Biochemist: The target is a DUF2939 domain-containing protein from Sphingobium: MIGWAMPVLVSIAVPAIGEADRAAIAVRVADFGAMMQEGRIADSLDFIPPRLLRSIAQRFGVPENDVKAMVGAQMANALAGVRFLSFAMDMQAATVATTPGRRRAYMLIPTESQIAIPDLGTLRSQTSTLALQDEGEWYLIRIDSTQQVALLRAAYPEFTGVDFPSGSSTMVDGPVPTPP

The starting minibinder is: MKKLTKKELKEGLIEYLAITSDVEFTLNELEVIADTFMVLPPEVAIYVYIYRKYKKELKKKKKKK

The predicted pose of the binder on its target:
């Protein structure tokens, strides 16, 4: 009769991603996919955390309010002639984890794309997308252990000591003729 | 495909942006644009393409013209 004030209640005090959180992440992933299908790549800036963008801007003394316009304009120029043949974030294969000290729960979502690139061919990219919640919203960040992890850790120090997968890119076809 | 270091990729992006943009960005603005490119899903393979395109074009123009 008295054994029900038990450690089960104590042992479940871990940050978690529940059904509602998983559904919210799935909505963001679907919205991102629609954006990619429609060619609105500059809108991807709305999917990264404002805190991350602010951290990048503050490091170099650039007004935060200018960043989205500056980056968006440059993305259109830089990506001219590139076509996404496919893009998928695999929610079924996603994993949930917590940072050291259990201060934040997050999701890593296996991400694959095939990209037709002028004069290079078709590139298959396999990487991870980090989903994290900040100020009540779920955000999506490209994560690869060899490139942008330091930027993440500068904005979110709780990821110090978290190892992330390394991405890969392989050519699946030979060079593709440049579109006129 | 050769995997670029973070430094090589970022330096290439900055040089590309400085040469191709109609806007005269400060160095600090170029740093912010490049770092922001690096965190956007799923753009890493594209940034490798941009870096390689810039480097290839620069070498051609410097050598025989």
């Amino acid at each position: 009769m008295i054994g029900w004030a038990m450690p089960v209640l104590v042992s479940i005090a871990v940050p978690a991603i529940g059904e509602a959180d998983r559904a919210a992440i799935a909505v963001r992933v679907a919205d991102f996919g629609a954006m990619m299908q429609e060619g609105r790549i500059a809108d991807s800036l709305d999917f990264i955390p404002p805190r991350l963008l602010r951290s990048i801007a503050q490091r170099f003394g650039v007004p935060e309010n200018d960043v989205k316009a500056m980056v968006g304009a440059q993305m259109a120029n830089a990506l001219a002639g590139v076509r996404f043949l496919s893009f998928a974030m695999d929610m079924q294969a996603a994993t949930v984890a917590t940072t050291p000290g259990r201060r934040r729960a997050y999701m890593l979502i296996p991400t694959e794309s095939q990209i037709a690139i002028p004069d290079l061919g078709t590139l298959r990219s396999q990487t991870s997308t980090l989903a994290l919640q900040d100020e009540g919203e779920w955000y999506l960040i490209r994560i690869d252990s060899t490139q942008q992890v330091a930027l993440l850790r500068a904005a979110y120090p709780e990821f110090t000591g978290v190892d992330f997968p390394s991405g890969s890119s392989t050519m699946v076809d030979g060079p593709v003729p440049t579109p006129p | 495909m050769k995997k670029l270091t973070k430094k090589e990729l970022k330096e290439g992006l900055i040089e590309y942006l400085a040469i191709t943009s109609d806007v005269e960005f400060t160095l600090n603005e170029l740093e912010v644009i490049a770092d922001t490119f690096m965190v956007l899903p799923p753009e890493v393979a594209i940034y490798v393409y941009i870096y390689r395109k810039y480097k290839k074009e620069l070498k051609k123009k410097k050598k025989k013209k």

Structural biologist: All structures and binding effects here are model predictions, so experiments might show something different.

Biochemist: Binder F25 rests against target M70 and Q74, and binder D35 against target I56 and L151. What do F25->T and D35->G do to binding?

Structural biologist: Predicted binding becomes far weaker, so the starting design remains the current lead. No reliable binding position emerges. Losing the aromatic ring may cost packing, and glycine may loosen the binder's second helix.

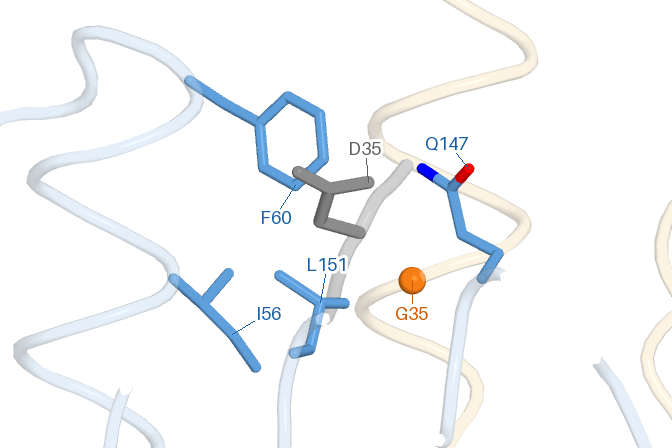
D35->G near target I56, F60, Q147 and L151, with the old residue gray, the new one orange and the target's residues blue. Throughout, dashed lines are the polar contacts of just the one model drawn; the text goes by what most predictions agree on, which may be fewer bonds.

Biochemist: Binder F37 touches target V71, Q74 and M75, while the binder's loop residue P41 touches target F32 and L140. Is the variant with F37->L and P41->Y worse at binding?

Structural biologist: No, it's predicted to be better, and becomes the current lead. The binder shifts, and its L37 keeps only target M75. Its Y41 lies against target F32, M36, M75 and L79 and hydrogen-bonds to S44. Tyrosine plausibly suits this greasy patch with a polar edge, though either mutation could contribute.

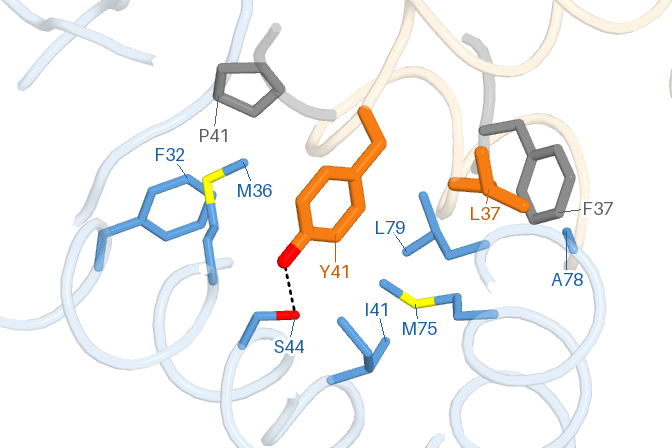
P41->Y and F37->L near target F32, M36, S44, M75 and L79, with the old binder overlaid on the new pose.

Biochemist: Binder E31 touches target F60. Binder L40 nestles among target F32, S44, L45, I48 and M75, with a backbone hydrogen bond to R142. Do E31->W and L40->K strengthen or weaken the complex?

Structural biologist: They greatly weaken it in the prediction. The binder moves, and neither new residue holds a stable contact. Burying lysine's charge in that largely nonpolar pocket is probably costly.

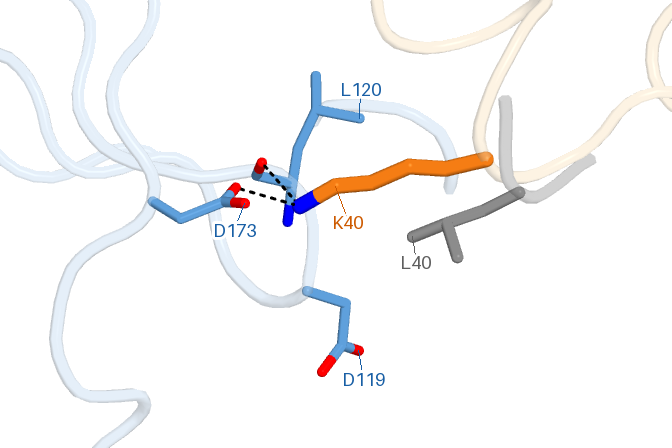
L40->K with target D119, L120 and D173, the old binder overlaid on the new pose.

Biochemist: Binder D35 touches target I56 and L151 and hydrogen-bonds to Q147. In the third helix, binder E43 touches target F84 and I115, hydrogen-bonds to S113 and forms a salt bridge with R142. What happens to affinity with D35->Y and E43->I?

Structural biologist: Predicted affinity falls sharply. In a shifted pose, the tyrosine meets target F60 and L151, and the isoleucine retains only target I115. Nonpolar packing apparently cannot replace the lost polar bonds.

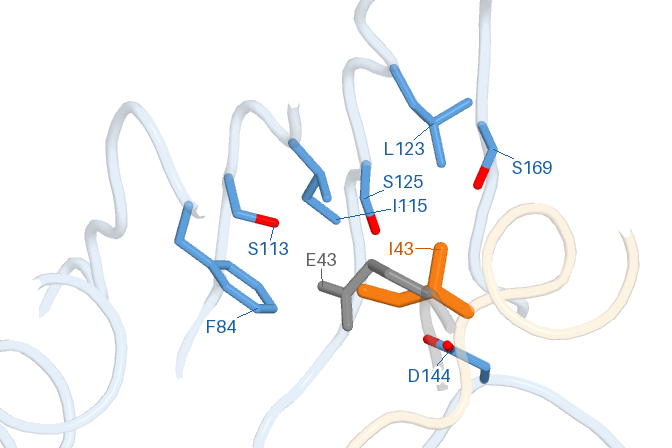
E43->I near target F84, S113 and I115.

Biochemist: Binder Y16 contacts target A78, and binder E29 contacts target M70. What consequence do Y16->K and E29->D have?

Structural biologist: Essentially none for modelled binding, so the current lead stays. Both replacements keep those partners, suggesting that these contacts don't demand a particular side chain.

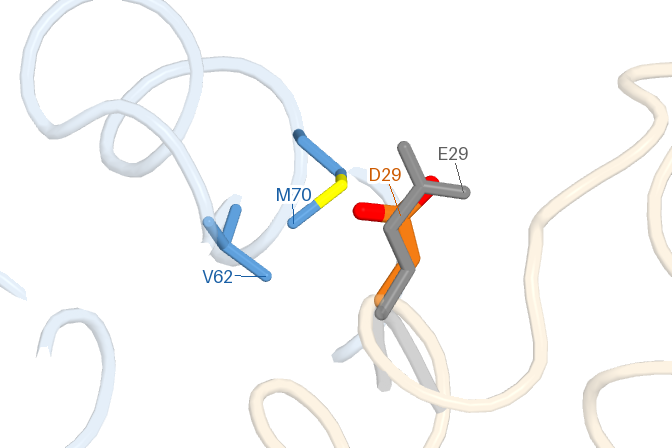
E29->D near target V62 and M70.

Biochemist: Binder M38 makes a backbone hydrogen bond to target Q148, and binder I46 touches target L123 and S169. Does the variant with M38->L and I46->A bind worse?

Structural biologist: No, it's expected to bind better, and both mutations join the current lead. Yet the leucine only grazes target R142, Q147 and Q148, and the alanine hardly reaches target L123. Binder K6 gains a backbone hydrogen bond to target Q147, but other contacts disappear, so the gain has no clear explanation.

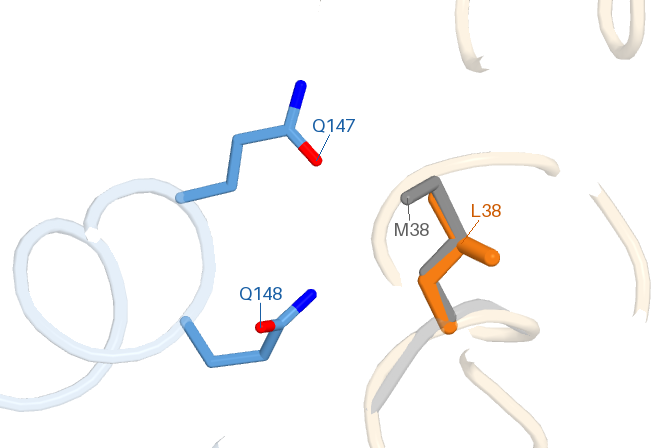
M38->L near target Q147 and Q148.

Biochemist: Besides that bond, K6, in the binder's first helix, touches target S145 and forms a salt bridge with D144. Binder V44 touches target L79. Do K6->P and V44->L strengthen or weaken the complex?

Structural biologist: Neither, by prediction, and they aren't kept. Proline sits against target S145 and Q147, while leucine retains target L79. The salt bridge seems dispensable, unless the leucine compensates.

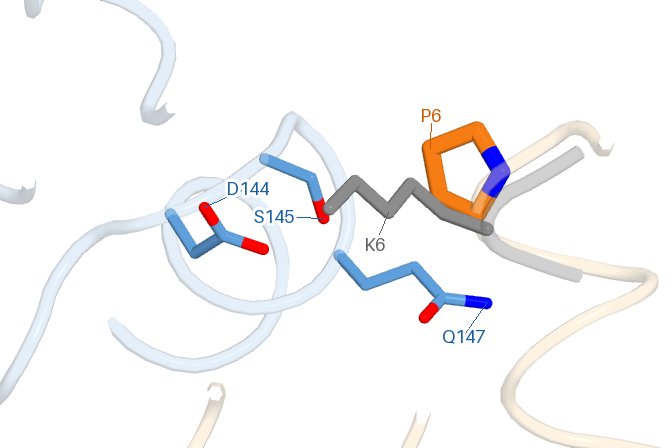
K6->P near target D144, S145 and Q147.

Biochemist: Binder L40 sits among target F32, S44, I48 and L140, and binder E43 bonds to target S113 and R142. How does affinity respond to L40->H and E43->K?

Structural biologist: Computed affinity drops steeply. The binder shifts, histidine keeps only target F32 and I48, and lysine merely brushes target D144 and S169. Reversing the charge beside target R142 and making the pocket residue more polar could both hurt.

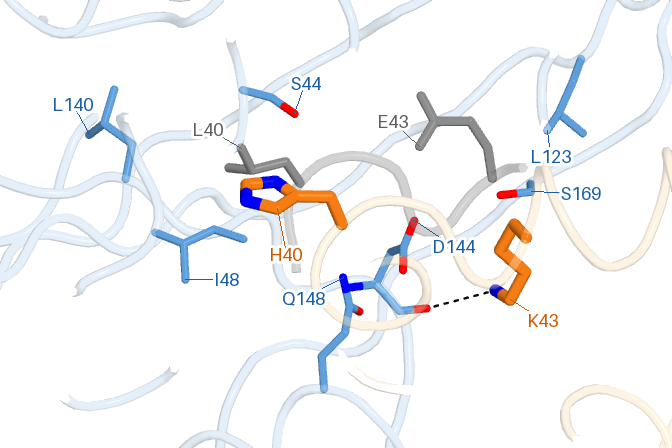
L40->H and E43->K near target S44, I48, L140, D144 and S169.

Biochemist: Binder Y47 lies against target V82, I115 and I117 and hydrogen-bonds to the G81 backbone. Is a variant with Y47->F and E43->K, again replacing the partner of target R142, worse than the current lead?

Structural biologist: Yes, it's predicted to bind far worse, and no dependable pose is found. Phenylalanine lacks the bonding hydroxyl, but the recurring charge reversal is the likelier cause.

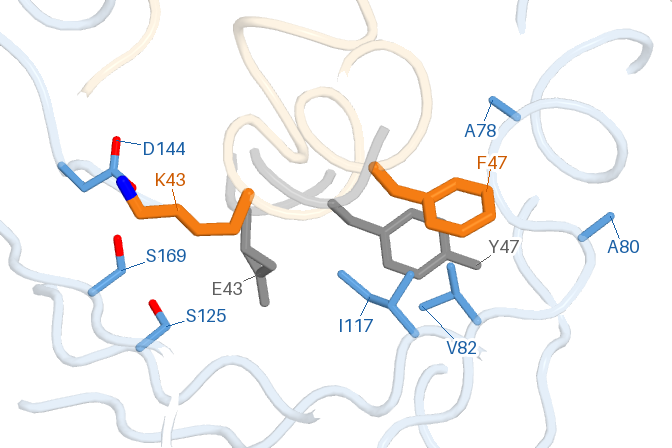
E43->K and Y47->F with target V82, I117, D144 and S169.

Biochemist: Returning to binder K6, beside target D144, S145 and Q147, and binder V44, on target L79, what do K6->H and V44->A do to binding?

Structural biologist: Modelled binding becomes weaker. Histidine touches only target Q147, and alanine still reaches target L79. Since the proline variant also lacks the salt bridge yet holds up, alanine's smaller surface may matter more.

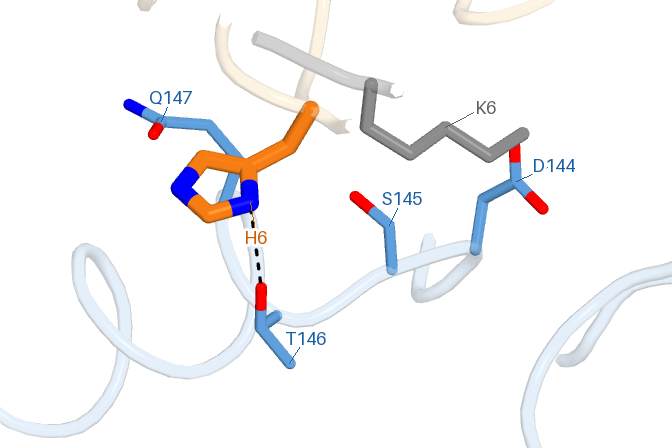
K6->H near target D144, S145 and Q147.

Biochemist: Binder P42 rests on target R142 and D144, and binder I50 on target M171. Do P42->E and I50->L strengthen or weaken the complex?

Structural biologist: They're predicted to weaken it greatly. The leucine has no lasting contact. The glutamate hydrogen-bonds to target S145 but sits close to D144, and binder K6 loses contacts there. Repulsion between the two acids is a plausible cause.

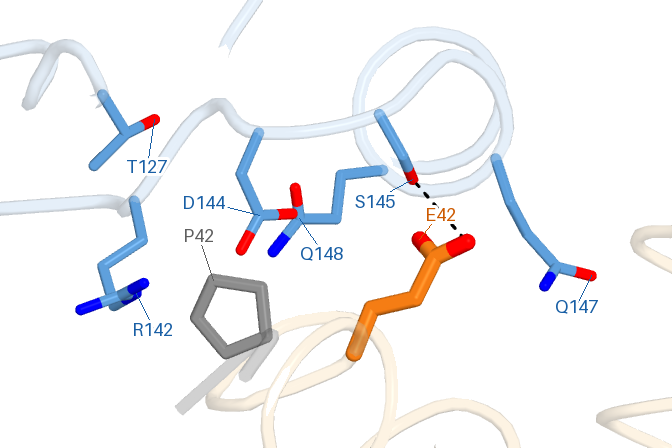
P42->E near target R142, D144, S145 and Q148.

Biochemist: Binder E31 touches target F60, and binder Y47 engages target G81, V82, I115 and I117. What happens to affinity with E31->K and Y47->D?

Structural biologist: Predicted affinity holds about steady, and the current lead stays. Lysine still touches target F60, and aspartate keeps target V82 and I115. The tyrosine's hydrogen bond thus looks optional, which further implicates E43->K in the Y47->F variant.

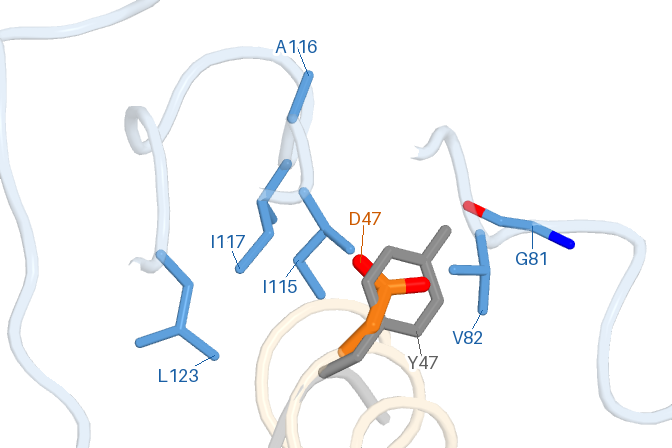
Y47->D near target G81, V82, I115 and I117.

Biochemist: Binder P42 and E43 together engage target S113, I115, R142 and D144. Is the variant with P42->V and E43->F a poorer binder?

Structural biologist: Yes, far poorer in the prediction. The binder repositions, with valine on target F84 and phenylalanine scarcely reaching target R142. That again suggests the glutamate is an anchor, though it never changes alone.

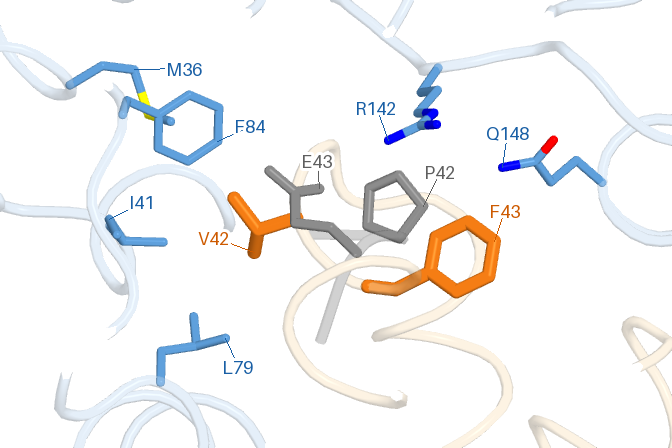
E43->F and P42->V with target F84 and R142, the old binder overlaid on the new pose.

Biochemist: Binder K7 only skims target Q147, whereas binder V32 is surrounded by target I56, F60, V62, V67 and M70. Do K7->Y and V32->W strengthen or weaken the complex?

Structural biologist: They weaken the modelled complex severely. Tyrosine finds no stable partner. Tryptophan occupies much the same site as valine, but binder N28 loses its hydrogen bond to the target's F60 backbone, so the ring may be too bulky.

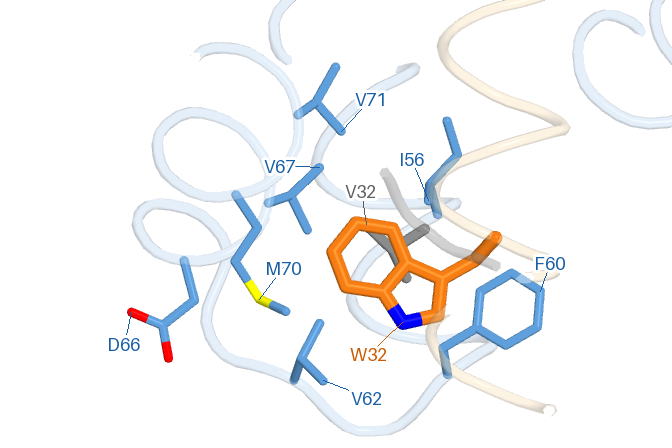
V32->W near target I56, F60, V62, V67, M70 and V71.

Biochemist: Binder K10 touches target Q147, and binder L37 touches target M75. What becomes of affinity with K10->A and L37->F?

Structural biologist: Expected affinity falls a long way. Alanine loses the contact, while phenylalanine touches target M75 and A78, and binder L40 parts from target F32. The restored ring may disturb nearby packing, but its effect can't be separated from losing the lysine.

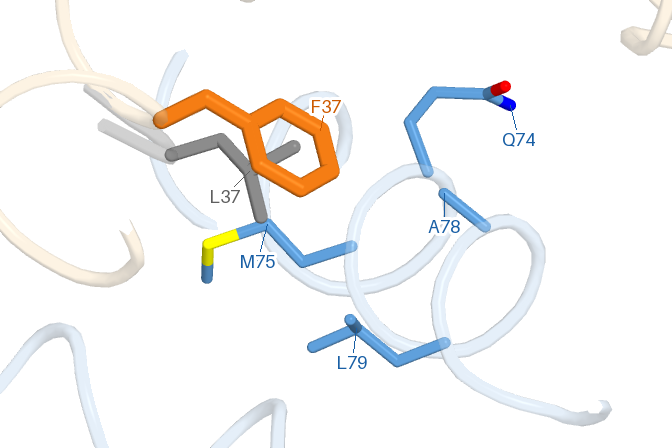
L37->F near target Q74, M75, A78 and L79.

Biochemist: Which design comes out best overall?

Structural biologist: The one carrying F37->L, P41->Y, M38->L and I46->A, which has a confidently modelled interface and is predicted to bind better than the start: MKKLTKKELKEGLIEYLAITSDVEFTLNELEVIADTLLVLYPEVAAYVYIYRKYKKELKKKKKKK

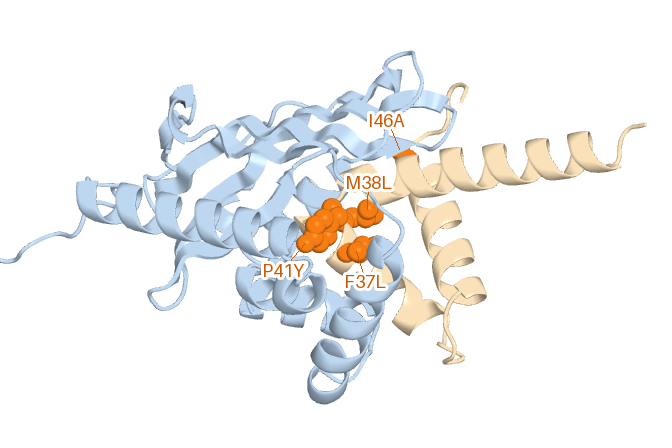
The final complex, with the target pale blue, the binder pale orange and the changed side chains as orange spheres.

Biochemist: So what does this target want from a binder?

Structural biologist: The mutations come in pairs, so individual roles are inferred. The predictions favor a second helix with moderately sized nonpolar side chains: binder V32 by target I56 and F60, binder L37 on target M75, and binder L40 by target F32 and I48. They also favor tyrosine at binder position 41, bonding to target S44, and glutamate at 43, pairing with target R142 and S113. Proline at 42 appears worth keeping, and leucine at 38 with alanine at 46 helps for unclear reasons.

Binder positions 16, 29, 31 and 47 tolerate some change. The predictions disfavor a bulky ring at 32, charged or polar residues at 40, an acid at 42 beside target D144 and, most consistently, losing the glutamate at 43.